The target was a YdeI/OmpD-associated family protein from a Candidatus Woesearchaeota archaeon.

Target sequence: MVTKDEAKRYLCDAAPEQCFWINNGPILKNIEELANALPGMAEDTFRHHVNNEKNDFSSWVRDVIGDQKLANELASSKNRDSALKKIRNRLNSLKKKAG

Its site comprised strand residues including F20, W21 and I27, the neighbouring loops, and helical residues including D56, S59 and W60. The binder was a nanobody (VHH), numbered here sequentially rather than by an antibody scheme.

Starting design: EVQLVESGGGLVQTGGSLRLSCTASGSISSFDEMGWYRQVPGTQYELVAGINSDGSLSYEDSVKGRFTISRDNAKNTLYLQMNSLKPEDTGMYYCAGPQEGSYTGSWGQGTQVTVSS

A model of the two together, with the target as the first chain:
């Protein structure tokens, strides 16, 4: 499904101006750092980024990381735990493919 | 998009002082929060000093008492006063803040601070 080159690209750091600024939280360079930030993320912080109006994590993964499949899965995620599971599953798949 | 330009870096001896400036092309008050960051190559950007959205100040433990962050909205400038400099303070210093209504931020190009022993 994903090529080796695509998997490597989706795992790479974003340029500084494209990094994700968690509201009242860390600056994320890549999807692995997003996965690491989610377990300790306060619900208010999560809802700042994921609510009825938007899903910033889905948008960032789509527009910056470029992984449209993961972006679509995150767009349908209703809560932090669901999002984390999808990101972790995707990370495992991408790391296997990238070698 | 607001552009940020840092200045004031340079070479200074241990115990010396520098004052970094960050000038915004638009209104600096449009940032709810801003800060000075430094990077050890190959690591995350490390917050050195910040002005939070509620106006409170944050400092990395290693710089507390030595560095002072301030903002002058009339001059569109964020400052970092760096006193009692140590070789460990050597690095590239950036000013940055989150863009309003976005999950990305504006970053300057950086200003080099080098502290000799």
């Amino acid at each position: 499904m994903v090529t080796k080159d695509e998997a490597k690209r989706y795992l790479c750091d974003a340029a500084p101006e494209q990094c994700f600024w968690i509201n009242n939280g860390p600056i994320l360079k890549n999807i692995e750092e997003l996965a690491n930030a989610l377990p300790g993320m306060a619900e208010d912080t999560f809802r700042h980024h994921v609510n009825n109006e938007k899903n910033d994590f889905s948008s960032w993964v789509r527009d910056v990381i470029g992984d449209q499949k993961l972006a679509n899965e995150l767009a349908s995620s209703k809560n932090r735990d669901s999002a984390l599971k999808k990101i972790r599953n995707r990370l495992n798949s991408l790391k296997k493919k990238a070698g | 998009e607001v552009q940020l330009v840092e200045s004031g870096g340079g070479l200074v001896q241990t115990g010396g002082s520098l004052r970094l400036s960050c000038t915004a092309s638009g209104s600096i008050s449009s940032f709810d929060e801003m800060g000075w960051y430094r990077q050890v190559p190959g690591t995350q950007y490390e917050l050195v000093a910040g002005i939070n959205s509620d106006g409170s100040l944050s400092y990395e433990d290693s710089v507390k008492g030595r560095f002072t962050i301030s903002r002058d909205n009339a001059k569109n400038t964020l400052y970092l006063q760096m006193n009692s400099l140590k070789p460990e303070d050597t690095g590239m210093y950036y000013c940055a803040g989150p863009q309003e209504g976005s999950y990305t931020g504006s970053w300057g190009q950086g200003t080099q601070v080098t502290v000799s022993s």

At the start, the binder's CDR3 laid A96 and P98 against target W21, and Y103 against target F20, D56, S59 and W60. Framework residues Y37 and W107 covered target W21 and I27. Each round tested mutations on the working design, the best one so far. All structures and binding effects were predicted by a model, so experiments might tell a different story.

## Round 1: N52T+S102R

N52T+S102R left predicted binding about the same. In CDR2, T52 grazed target N24, where asparagine had made no steady contact. In CDR3, neither serine nor arginine at 102 engaged the target. The pair was not kept.

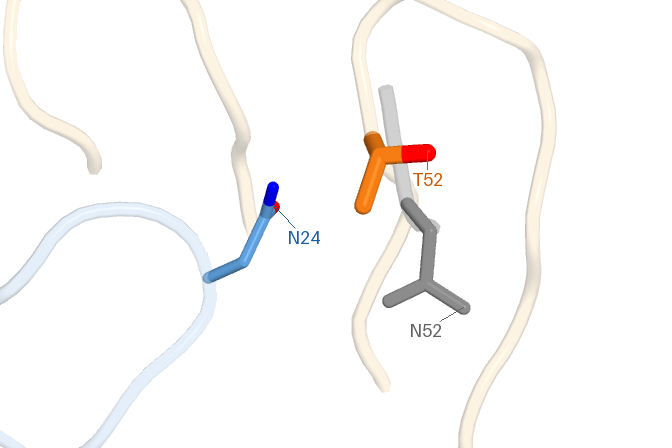
N52T beside target N24, with the old side chain gray, the new one orange and the target blue. Throughout, dashed lines are the polar contacts of just the one model drawn; a bond that most other predictions lack is treated as absent in the text.

## Round 2: G105N

G105N brought a large predicted loss. This CDR3 glycine had lightly touched target E17 and W21, and with asparagine the binder could not be placed reliably. A polar amide may have suited this spot beside an aromatic ring poorly, or altered the loop's shape.

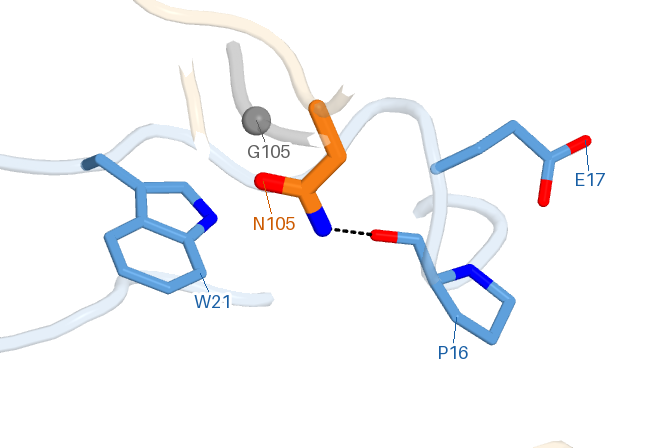
G105N with target P16, E17 and W21.

## Round 3: E33W+G105A

E33W+G105A made the design far less likely to bind, by the model. E33 in CDR1 had lacked a steady partner, while G105 had skimmed the target. The variant had no dependable modelled position, and the effects of the two mutations could not be separated.

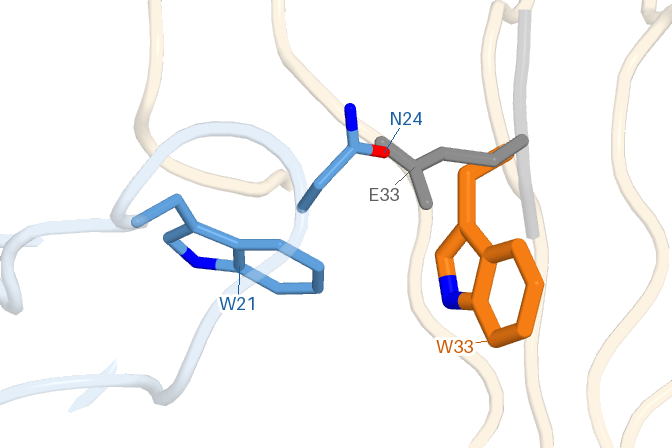
E33W laid onto the earlier design's pose, near target W21 and N24.

## Round 4: P98G

With P98G, predicted binding was much weaker. The proline had rested against target W21, and without it the complex became uncertain. Glycine has no side chain and frees the backbone, so it probably both uncovered the tryptophan and loosened CDR3.

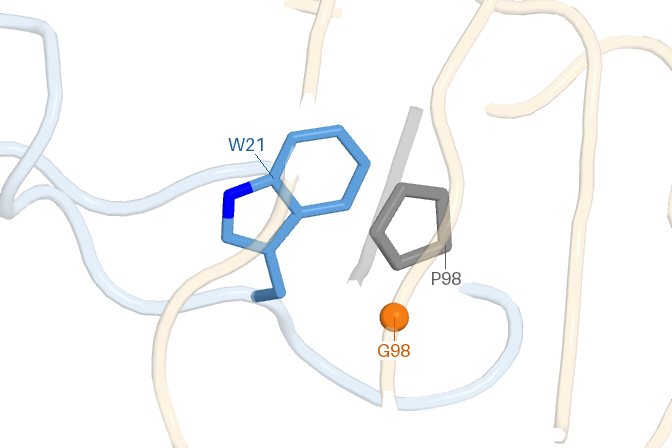
P98G beside target W21.

## Round 5: Y103G

Y103G was predicted to be very harmful. The tyrosine had nestled among target F20, D56, S59 and W60, hydrogen bonding to the W60 backbone while its own backbone paired with that of target W21. The glycine variant could not be positioned with confidence, suggesting that this side chain was an anchor.

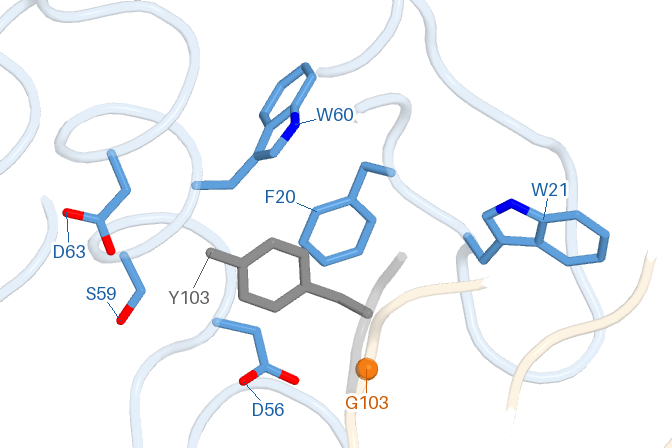
Y103G laid onto the earlier design's pose, with target F20, W21, D56, S59 and W60.

## Round 6: E33Q+P98F

E33Q+P98F produced a large predicted loss. Of the original residues, only P98 had made steady contact, with target W21. Phenylalanine may have been too bulky there, but with two mutations and no trustworthy structure, this round alone could not show that.

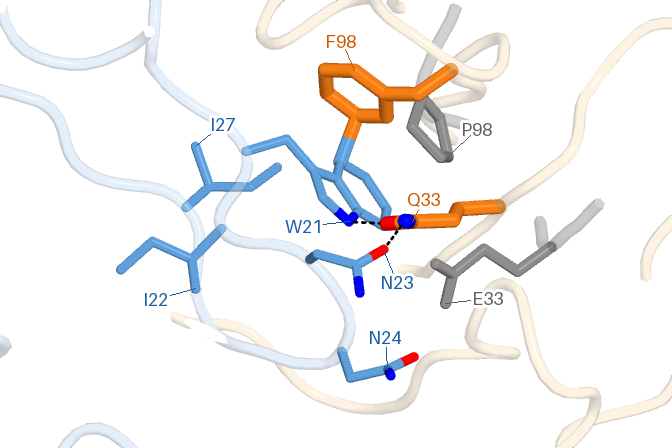
E33Q+P98F with target W21, I22, N23, N24 and I27.

## Round 7: G97A+P98W

Predicted binding was weaker with G97A+P98W. Binder position 97 still brushed target W21, and W98 lay against it as proline had. These contacts did not explain the loss, though the added bulk in CDR3 evidently brought no net benefit.

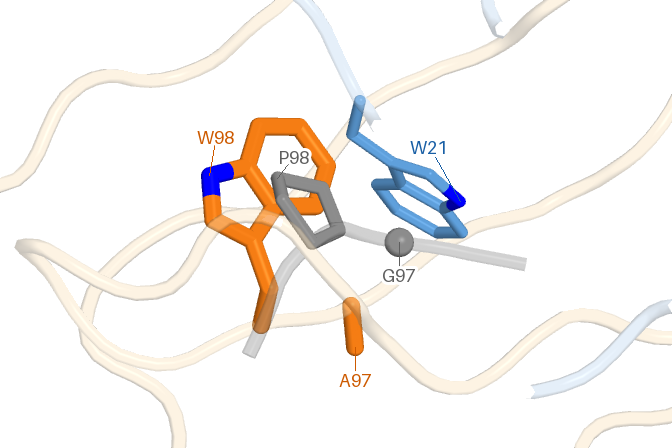
G97A+P98W beside target W21.

## Round 8: E33Q

E33Q alone gave a predicted gain and entered the working design. Where glutamate had found no steady partner, glutamine hydrogen bonded to the backbone of target N24. Binder S53 also gained hydrogen bonds to N24, while binder T43 lost its bond to target K29.

An amide can donate a hydrogen bond to a backbone carbonyl, which a charged carboxylate cannot, and this may have helped CDR1 and CDR2 settle against the target loop. The result also pointed to P98F as the trouble in round 6.

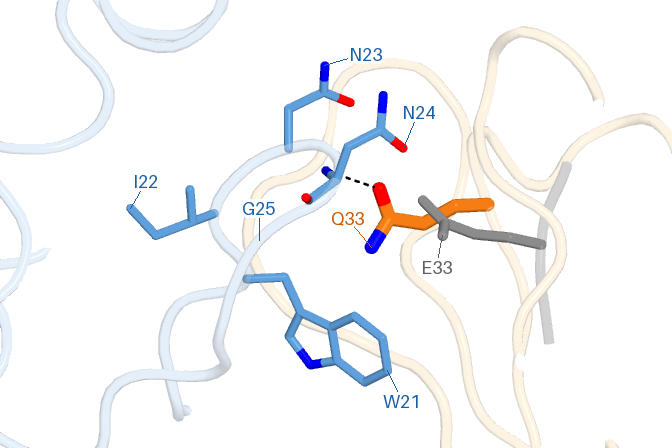
E33Q with target W21, I22, N23, N24 and G25.

## Round 9: G105P

G105P left the design much less likely to bind, by the model. Glycine's light contacts with target E17, C19 and W21 gave way to firmer packing of proline on W21. That did not account for the loss; perhaps proline's restricted backbone fitted poorly with the rest of this CDR3.

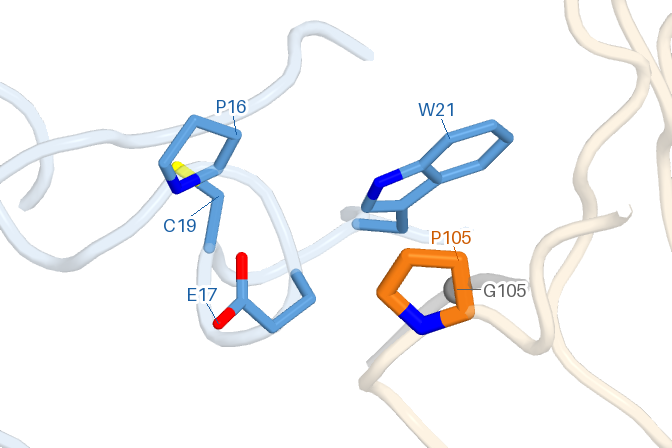
G105P with target P16, E17, C19 and W21.

## Round 10: Y103F

Y103F was predicted to be harmless but offered no gain, so tyrosine stayed. Phenylalanine kept the packing on target F20, D56, S59 and W60 and the backbone pairing with W21. The hydrogen bond to W60 disappeared, as did binder W107's contact with target I27. The ring appeared to matter much more than its hydroxyl.

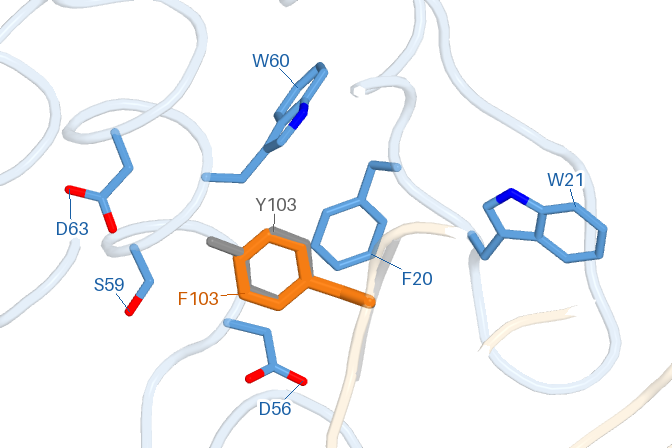
Y103F among target F20, W21, D56, S59 and W60.

## Round 11: P98N

P98N made predicted binding stronger and joined E33Q in the working design. Asparagine lay against target W21, as proline had. Elsewhere, binder Q33 gained a hydrogen bond to the backbone of target I22, and binder S53 exchanged a hydrogen bond to target N24 for packing. A compact residue less rigid than proline may have let neighbouring loops adjust while keeping W21 covered.

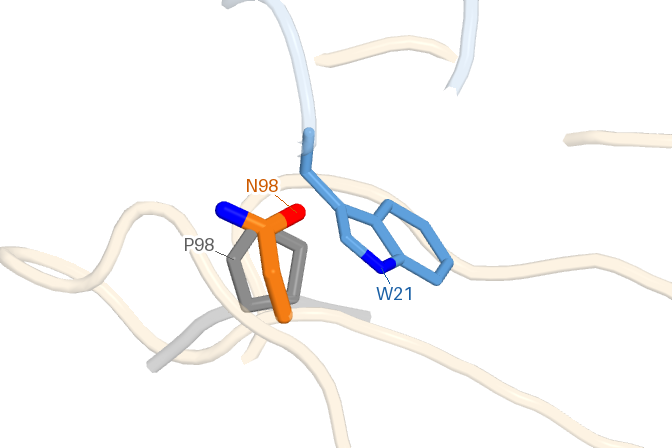
P98N beside target W21.

## Round 12: Y103L

Y103L was a predicted loss. Leucine preserved the backbone pairing with target W21 and the packing on F20 and D56, but no longer reached S59 or W60. Hydrophobicity alone seemed insufficient where a longer, flat ring could span from strand to helix.

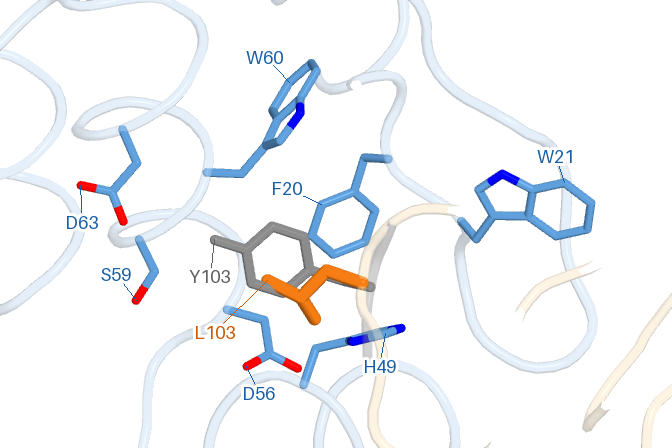
Y103L among target F20, W21, D56, S59 and W60.

## Round 13: Q33E+G105P

Q33E+G105P was predicted to be strongly harmful. Binder residue 33 lost its bond to the backbone of target I22 but bonded to W21 and the N24 backbone, while P105 pressed on target W21 and I27. These plausible contacts did not explain the outcome. Both mutations, however, went in directions that rounds 8 and 9 had disfavored.

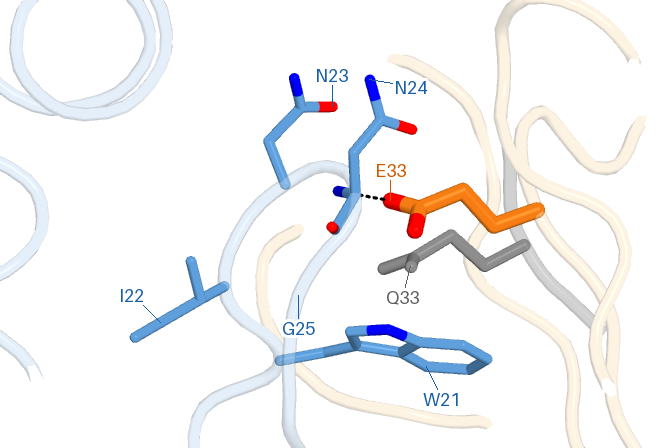
Q33E with target W21, I22, N23, N24 and G25.

## Round 14: D54G+N98P

After D54G+N98P, predicted binding was far weaker. In CDR2, D54's hydrogen bond to target N24 vanished, along with S53's backbone bond and packing there. The restored P98 still met target W21. Reversing round 11 probably contributed, though this pair alone could not apportion the loss.

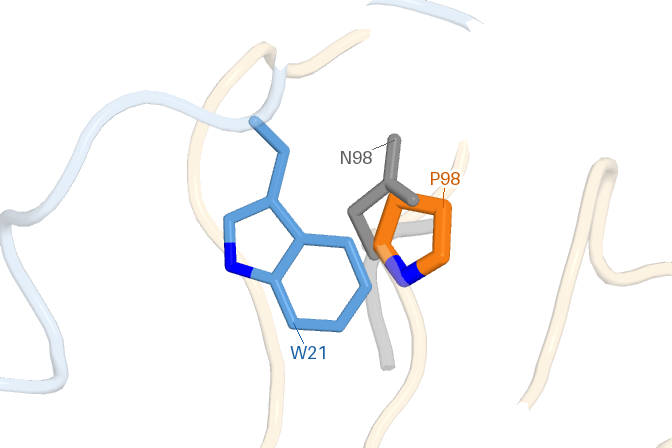
N98P beside target W21.

## Round 15: T104K

T104K made the design less likely to bind, by the model. The CDR3 threonine had sat against target Q18, whereas lysine only skimmed E17, C19, W21 and V64. Binder S53 also stopped packing on target N24. The long, flexible side chain seemed to trade a snug fit for glancing contacts.

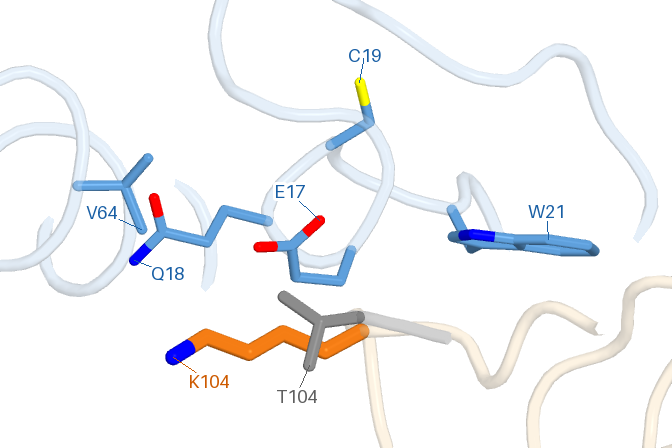
T104K with target E17, Q18, C19, W21 and V64.

## Round 16: S53I

S53I was predicted to be harmful. Isoleucine retained the backbone hydrogen bond and packing with target N24 but could not replace serine's hydrogen bond to N23. A small hydroxyl-bearing residue probably suited this polar loop better than a branched hydrocarbon.

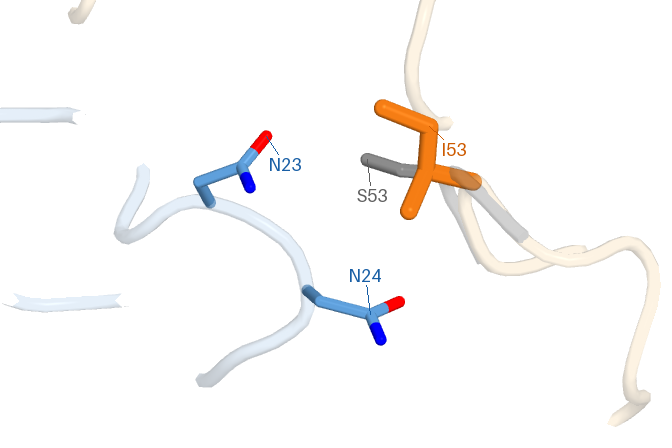
S53I beside target N23 and N24.

## Round 17: N98V

N98V was neutral for predicted binding and was not adopted. Valine also leaned on target W21, while other contacts shifted both ways: for example, binder Q33 lost its bond to target I22, and binder Y103 regained its bond to target W60. Modest size, more than the amide itself, seemed to be what position 98 needed.

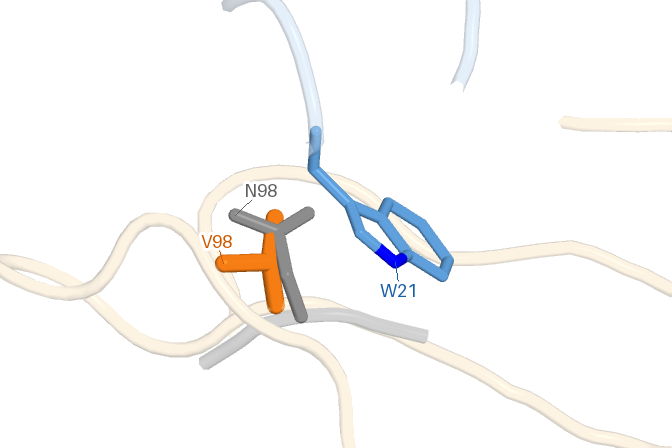
N98V beside target W21.

## Round 18: D54G

D54G alone was predicted to be harmless, and the working design stayed as it was. As in round 14, target N24 lost its hydrogen bond with binder D54 and its backbone bond and packing with binder S53. Those contacts thus looked dispensable, implicating N98P, alone or combined with D54G, in that earlier loss.

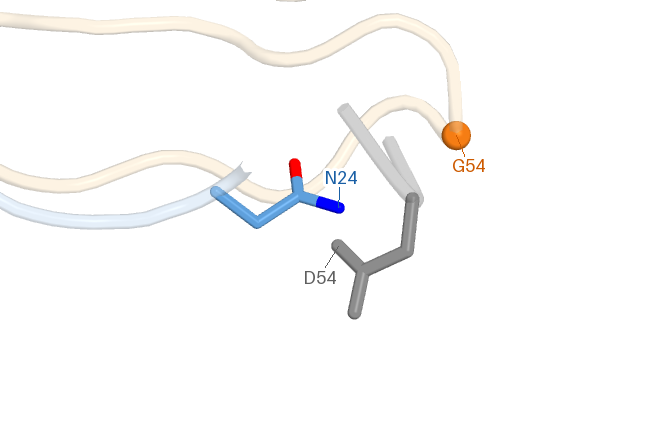
D54G beside target N24.

## Round 19: Y103F+G105P

Y103F+G105P yielded a predicted gain, and both mutations were kept. F103 preserved tyrosine's packing and its backbone pairing with target W21. P105 settled against target C19, W21 and I27, where glycine had made only faint contacts. In CDR2, N52 gained packing and D54 a backbone bond with target N24, while S53 lost its packing there.

Singly, Y103F had been neutral and G105P a large predicted loss. Removing the hydroxyl may have let CDR3 shift enough to seat the proline. Yet both single mutations were tested before P98N, and round 13 had paired proline with Q33E, so the contribution of each residue remained unresolved.

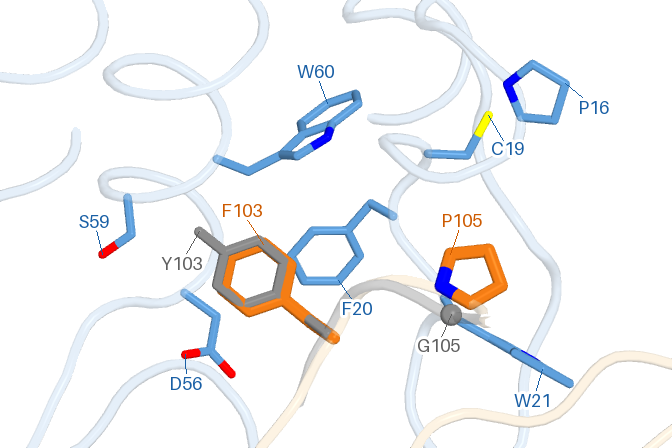
Y103F+G105P with target P16, C19, F20, W21, D56, S59 and W60.

## The resulting design

The best design overall carried E33Q+P98N+Y103F+G105P. Its predicted binding was far stronger than that of the starting design, and its interface was modelled with confidence.

Final design: EVQLVESGGGLVQTGGSLRLSCTASGSISSFDQMGWYRQVPGTQYELVAGINSDGSLSYEDSVKGRFTISRDNAKNTLYLQMNSLKPEDTGMYYCAGNQEGSFTPSWGQGTQVTVSS

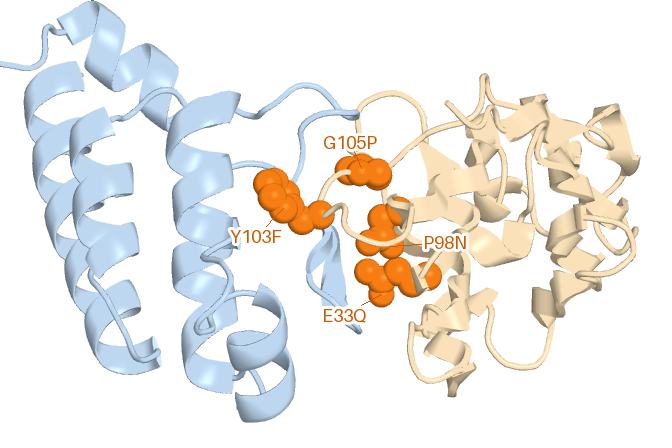
The whole final complex, with the target pale blue, the binder pale orange and the side chains of E33Q+P98N+Y103F+G105P as orange spheres.

## What this target wanted from a binder

The predictions favored a binder that surrounded target W21, here with Q33, A96, N98 and P105, and paired with its backbone through residue 103. That position needed an aromatic ring to span target F20, D56, S59 and W60, with the hydroxyl dispensable. Position 98 did best with a compact side chain, asparagine or valine. Framework Y37 and W107, never varied, flanked this core at target I27 and P16.

Along target I22 to N24, the predictions favored neutral hydrogen bonders: glutamine at binder position 33 and serine at 53, while the side chain of D54 mattered little. Threonine at 104 suited target Q18.

The choices to avoid, by the model, were glycine or leucine at 103, glycine, a return to proline and probably large aromatics at 98, lysine at 104, isoleucine at 53 and asparagine at 105. Proline at 105 was favored only in the company of Q33, N98 and F103, so it had to be judged together with its neighbours.